# Nanobody substitutions against a DUF2922 domain-containing protein

The target was a DUF2922 domain-containing protein from Bacillota, possibly a single domain of it.

Target sequence: MDVVRTLELRFANEAGRTVTIRVAEPRENLTAAEIEAAMNAIVDADVFISAGGDLVEPVGARLVAREVTEYEFGA

The binder was a 119-residue nanobody (VHH).

Starting sequence: EVQLLESGGGLVQPGGSLRLSCAASGRKLSIIFGAWFRQAPGKERELVSEITVTGRTNYADSVKGRFTISRDNSKNTLYLQMNSLKPEDTAVYYCNANIVTRSGLFDYWGQGTLVTVSS

The predicted pose of the binder on its target:
Amino acid sequence: MDVVRTLELRFANEAGRTVTIRVAEPRENLTAAEIEAAMNAIVDADVFISAGGDLVEPVGARLVAREVTEYEFGA
Amino acid sequence: EVQLLESGGGLVQPGGSLRLSCAASGRKLSIIFGAWFRQAPGKERELVSEITVTGRTNYADSVKGRFTISRDNSKNTLYLQMNSLKPEDTAVYYCNANIVTRSGLFDYWGQGTLVTVSS
Repeated sequence: MDVVRTLELRFANEAGRTVTIRVAEPRENLTAAEIEAAMNAIVDADVFISAGGDLVEPVGARLVAREVTEYEFGA
Repeated sequence: EVQLLESGGGLVQPGGSLRLSCAASGRKLSIIFGAWFRQAPGKERELVSEITVTGRTNYADSVKGRFTISRDNSKNTLYLQMNSLKPEDTAVYYCNANIVTRSGLFDYWGQGTLVTVSS
């Protein structure tokens, strides 16, 4: 089974725009509280650069799971 | 470029202790999640311990009660305190971390540090 999981972390920046940080193959069994705590730590670290200024706060997160089935064609 | 640098490995007698360190090199970064893995010759790499941003820890059954993972956010460093070491703990130990940088949140691996436990 080919499932590709991406965790999308959405933040507001100083310009009021939404900025998304994507995490490929996130850890399993993350709780919403842990995700929010990680996002607050990212804001507090003040390291990530966006075109609209610093990240100000988390606004949401989602886990995107994409299932891929490959069909192979023969002779 | 961000690198994880392990140190503290070496040769130790059974029953001894070692403390492994893993420092994230560079400026303007922060460790969000940390873990230690190990790989003995001829075996698969296995998770030893992990620590979340909230401080929640998890341990492989084979090391519970003997190993302690910790972190120092001010130094961007992970630690693994290994007590009551056994010959079965002999392996290359790798640190693993999710680190936020100016460009994103990425997964990093160290190059490993050898721990040998023998009489």

The site on the target combined a helical face (E34, A37, A38, A41, I42, A45), strand residues (L9, I21 to A24) and loop residues (E25, R27, L30, V47 to I49). Numbering is sequential along each chain and follows no antibody scheme.

All structures and outcomes here were computed, and none was measured. Each mutant was made from, and compared with, the best design so far, called the parent.

## L to F at position 29, T to S at position 54 and R to T at position 56

In CDR1, L29 grazed target V47. In CDR2, T54 lay at the edge of target E34 and A37, and R56 formed a salt bridge with E34. Once all three substitutions were introduced, the nanobody became a tighter predicted binder, and this mutant became the parent.

F29, S54 and T56 only brushed target V47, A37 and E34, respectively. The salt bridge was apparently dispensable, but the contacts did not explain the gain.

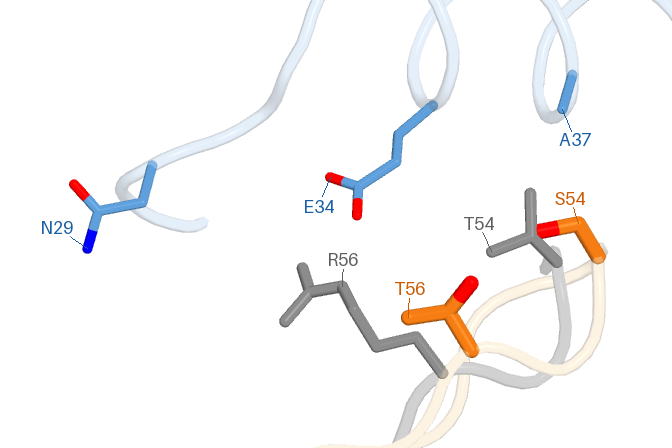
R to T at position 56 and T to S at position 54 near target N29, E34 and A37, with old side chains gray, new ones orange and target residues blue. In every panel, a dashed line is a polar contact in that particular model; some don't hold up in repeat predictions, and the text doesn't count them.

## V to L at position 53, N to A at position 98 and G to Q at position 104

V53 in CDR2 rested on target A37, A38 and A41. In CDR3, N98 hydrogen-bonded to target R27, and G104 skimmed target I21 and F48. Per the model, binding moved sharply downward, and the parent was kept.

No reliable pose emerged. Leucine or glutamine may have crowded the interface, and alanine could not supply the hydrogen bond, but these effects were not separated.

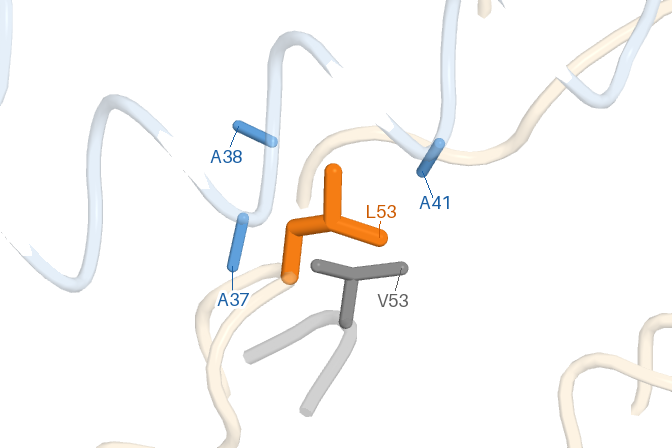
V to L at position 53, with target A37, A38 and A41.

## S to R at position 30

S30 in CDR1 made slight contact with target A45. The prediction for arginine was improved binding, and the substitution was carried forward.

R30 lay against A45. Its long aliphatic stem probably covered surface that serine could hardly reach.

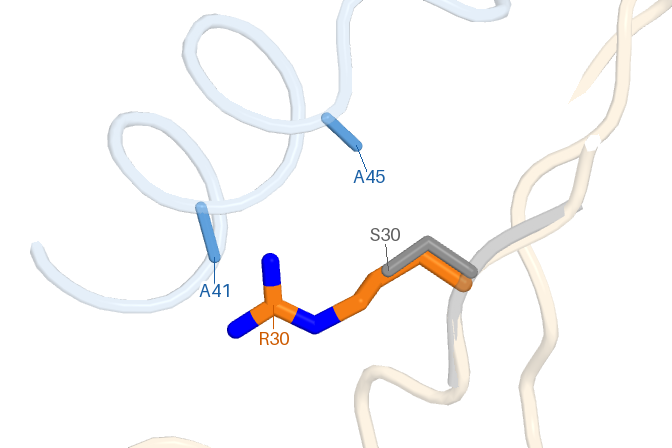
S to R at position 30, with target A41 and A45.

## F to V at position 29, F to R at position 33 and T to P at position 101

F29 grazed target V47, F33 in CDR1 pressed against target R27, L30 and A38, and T101 in CDR3 brushed target V47 and F48. Together, these substitutions greatly lowered the predicted affinity and were dropped.

The model could not place this mutant with confidence. A positive charge beside target R27 was a plausible cause, as was proline distorting CDR3.

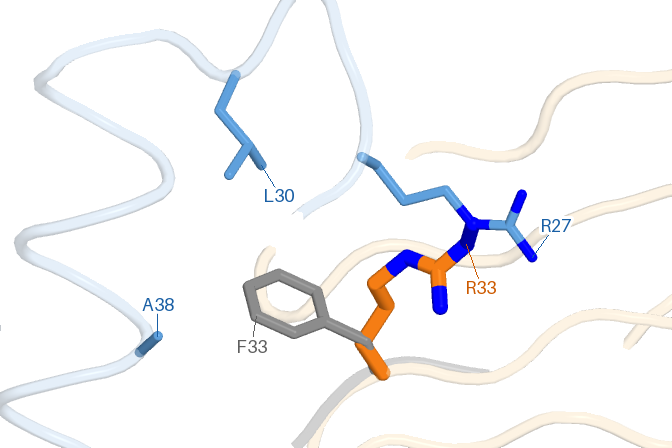
F to R at position 33, with target R27, L30 and A38.

## N to D at position 96, N to D at position 98 and R to Y at position 102

In CDR3, N96 and N98 both hydrogen-bonded to target R27. R102 leaned on target I49 and shared a backbone-to-backbone hydrogen bond with it. Modelled binding was much diminished by the three substitutions, so the parent stayed.

Both aspartates formed salt bridges with R27, and Y102 kept both contacts with I49, so the contacts did not account for the loss. Stripping water from two neighboring carboxylates may have been costly, but the tyrosine could also have been responsible.

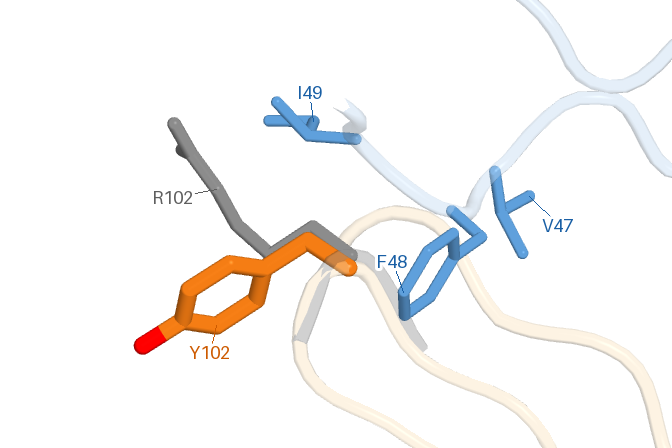
R to Y at position 102, with target V47, F48 and I49.

## R to L at position 102

Here R102, with its side-chain and backbone contacts to target I49, was changed alone. Relative to the parent, leucine greatly weakened the predicted association and was not retained.

L102 preserved both contacts, leaving the result unexplained. A bulky hydrophobic residue may suit this loop position poorly, which would also fit the earlier mutant containing tyrosine.

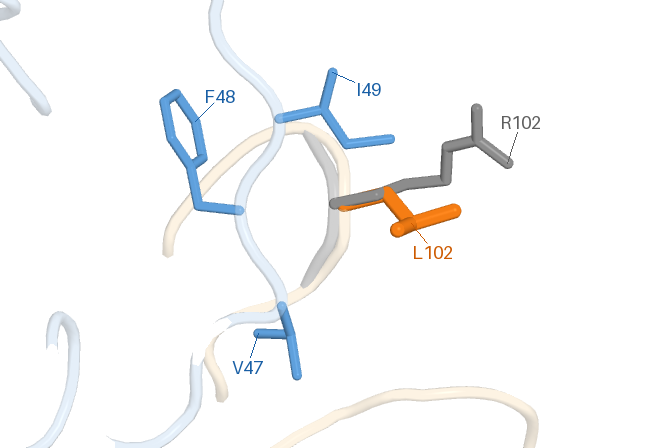
R to L at position 102, with target V47, F48 and I49.

## V to F at position 100

V100 in CDR3 nestled against target I42 and V47. With phenylalanine in its place, the nanobody became a far weaker predicted binder, and valine was kept.

No dependable pose was found. The ring was probably too large for the space between the target's helix and loop.

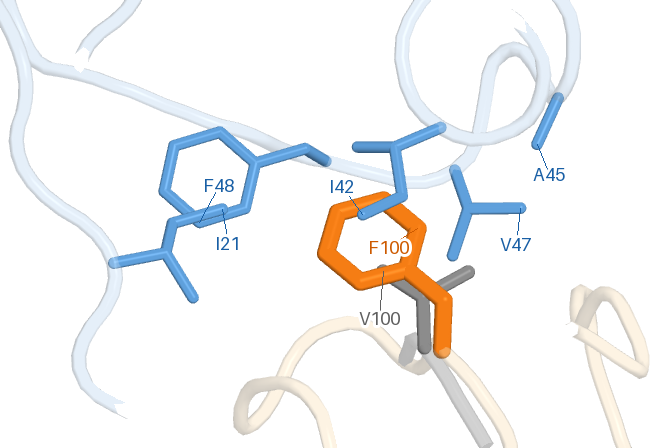
V to F at position 100, with target I21, I42, A45, V47 and F48.

## D to H at position 107

D107 in CDR3 had only marginal contact with target R27. Computed binding moved upward with histidine, and this mutant became the parent.

H107 hydrogen-bonded to the backbone of target A24 and E25. Histidine can donate a hydrogen bond where charged aspartate cannot, and removing a negative charge near E25 may also have helped.

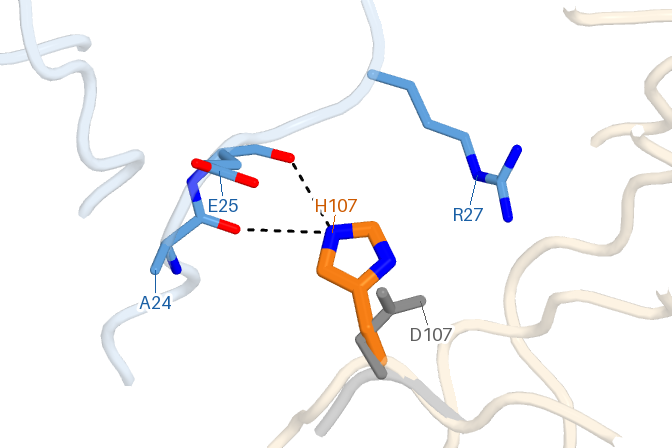
D to H at position 107, with target A24, E25 and R27.

## F to Y at position 33

F33 sat against target R27, L30 and A38. The model called binding weaker with tyrosine, and the parent was unchanged.

Y33 kept its contact with R27 but no longer packed against L30 or A38, and binder N96 lost its hydrogen bond to R27. The added hydroxyl likely fitted this nonpolar spot poorly and shifted the ring.

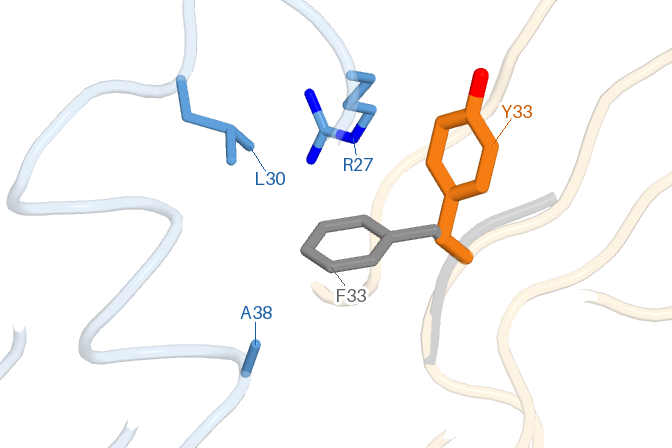
F to Y at position 33, with target R27, L30 and A38.

## V to A at position 100

V100 spanned target I42 and V47. Alanine lowered the predicted affinity and was not adopted.

A100 scarcely reached either residue. Taken with the phenylalanine mutant, this suggested a hydrophobic niche of about valine's size, where underfilling cost less than overfilling.

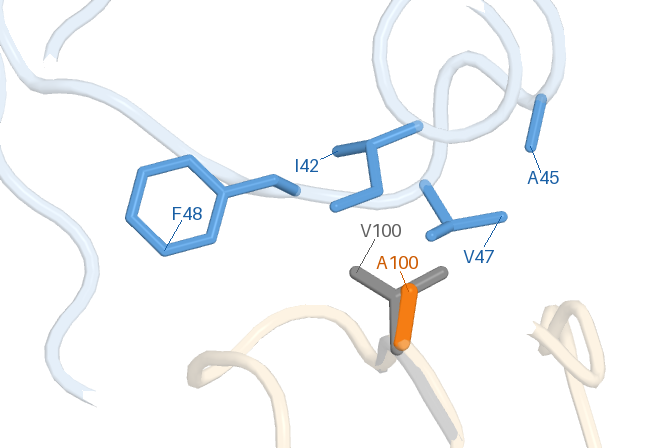
V to A at position 100, with target I42, A45, V47 and F48.

## N to S at position 98

N98 supplied a hydrogen bond to target R27. Modelled binding was essentially unaffected by serine, and the parent stayed.

S98 only grazed R27, while binder L105 gained contact with target I42. Either the hydrogen bond contributed little or the new packing offset its loss.

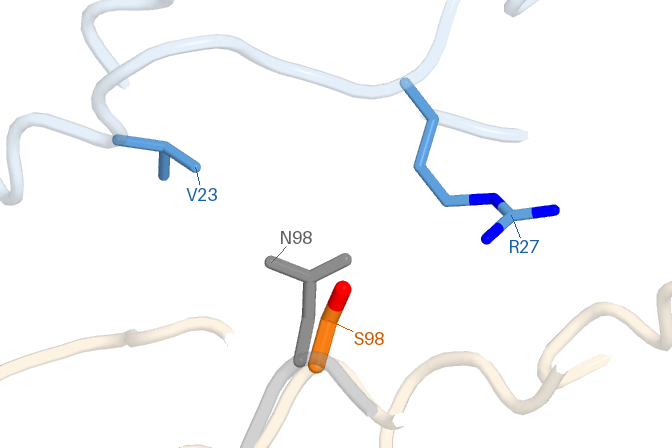
N to S at position 98, with target V23 and R27.

## R to G at position 102

R102 met target I49 through both side chain and backbone. Glycine did not appreciably alter the predicted association, and arginine was retained.

G102 lost the packing but kept the backbone hydrogen bond. Neither arginine's charge nor its length therefore seemed necessary, and the leucine result more likely reflected a liability of leucine itself.

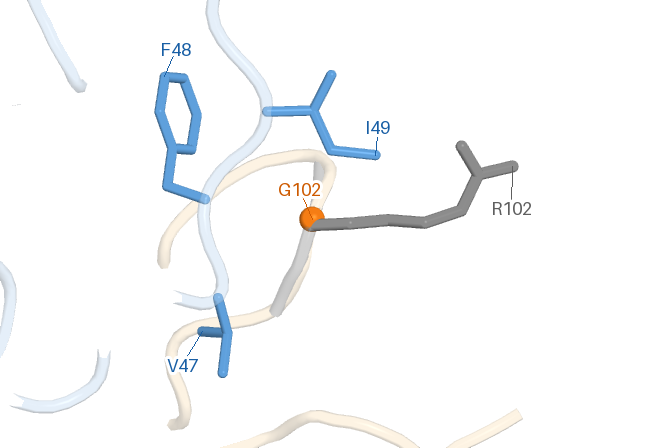
R to G at position 102, with target V47, F48 and I49.

## T to L at position 101, R to Y at position 102 and L to F at position 105

In CDR3, T101 brushed target V47 and F48, R102 paired with target I49, and L105 rested on target V23. Once these substitutions were introduced, the nanobody became a much weaker predicted binder, and none was kept.

The pose was too uncertain to interpret. Added hydrophobic bulk may have disrupted the loop's fit, though no single substitution could be blamed.

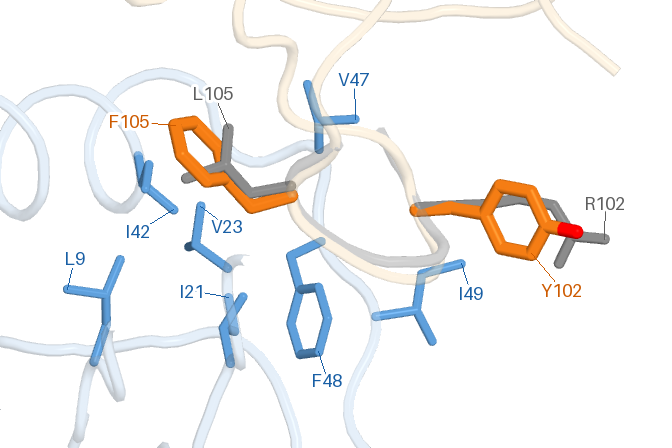
L to F at position 105 and R to Y at position 102, with target L9, I21, V23, I42, V47, F48 and I49.

## I to L at position 32, A to G at position 35 and S to D at position 103

In CDR1, I32 lay across target A38, A41 and I42, and A35 skimmed target R27. S103 in CDR3 grazed target F48. Per the model, binding moved neither up nor down to any clear degree, so the parent remained.

L32 packed only against I42, while G35 and D103 stayed peripheral. Leucine may have preserved enough hydrophobic contact, although compensation among the substitutions was possible.

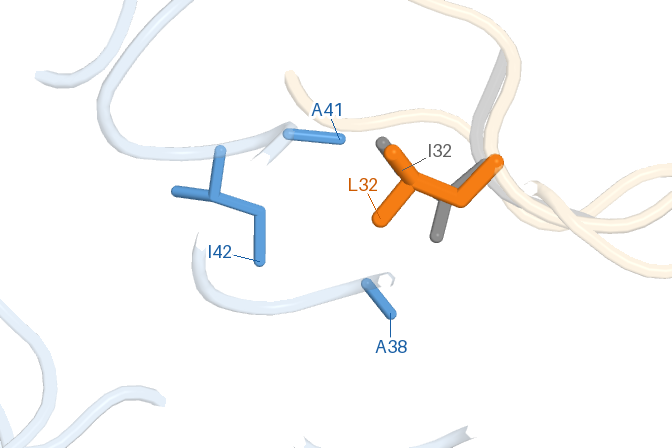
I to L at position 32, with target A38, A41 and I42.

## I to T at position 32

I32 covered A38, A41 and I42 on the target's helix. The prediction for threonine was greatly weakened binding, and isoleucine stayed.

The model found no convincing pose. Threonine is branched like isoleucine but smaller and polar, so this patch probably required a sizeable nonpolar side chain.

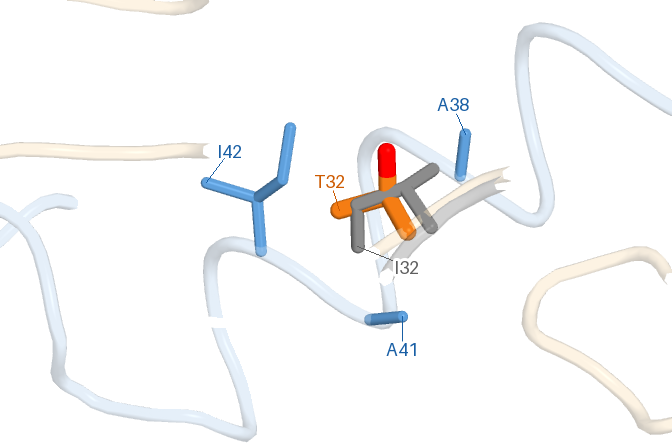
I to T at position 32, with target A38, A41 and I42.

## G to R at position 34

Binder G34 in CDR1 lay just within reach of target R27. Arginine sharply lowered the predicted affinity and was not carried forward.

This mutant could not be placed reliably. A long, positive side chain may have lacked room, repelled R27, or both.

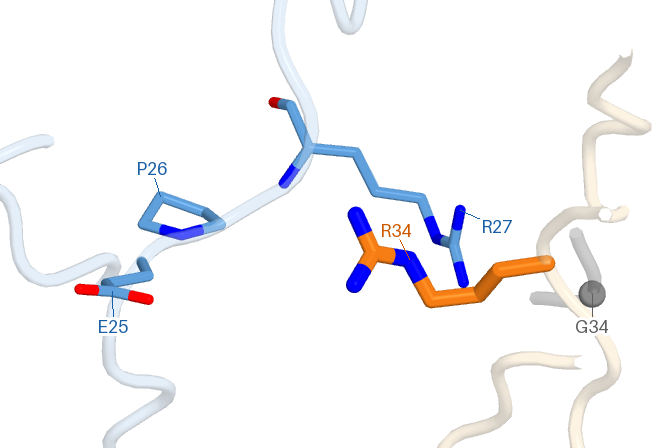
G to R at position 34, laid onto the parent's pose, with target E25, P26 and R27.

## The final design

The best design was the parent established by D to H at position 107. It also carried F29, R30, S54 and T56. It was predicted to bind far better than the start, with moderate confidence in the interface.

Final sequence: EVQLLESGGGLVQPGGSLRLSCAASGRKFRIIFGAWFRQAPGKERELVSEITVSGTTNYADSVKGRFTISRDNSKNTLYLQMNSLKPEDTAVYYCNANIVTRSGLFHYWGQGTLVTVSS

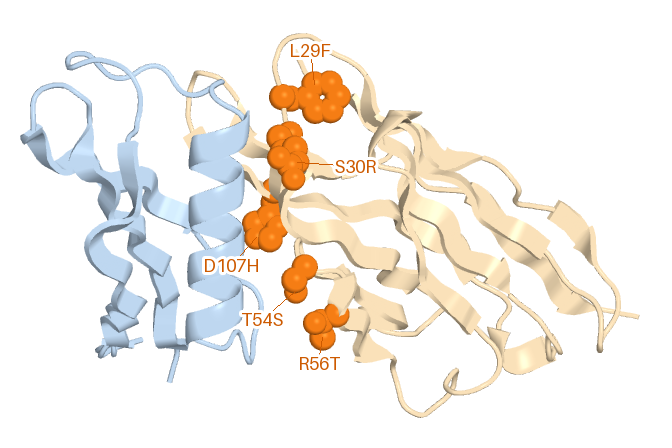
The final complex, with the target pale blue, the binder pale orange and side chains that differ from the start as orange spheres.

## What the target wants from a binder

The predictions favored closely fitted nonpolar side chains against the target's helix and adjacent loops: isoleucine (or perhaps leucine) at binder position 32, phenylalanine at 33 and valine at 100. Binder V53 on the helix and L105 on target V23 added to this packing, but neither was varied alone.

At the margins, they favored arginine at binder position 30, reaching target A45, and histidine at 107, bonding to the backbone of target A24 and E25. Target R27 was held by a salt bridge from binder E50, which was never varied, and by hydrogen bonds from binder N96 and N98, the latter replaceable by serine. Binder position 102 paired with the backbone of target I49 and accepted arginine or glycine.

The predictions disfavored threonine at binder position 32, tyrosine at 33, arginine at 34, alanine or phenylalanine at 100, and leucine at 102. Salt bridges alone were a poor guide, since one mutant lost one and improved in the model, while another gained two and fared far worse.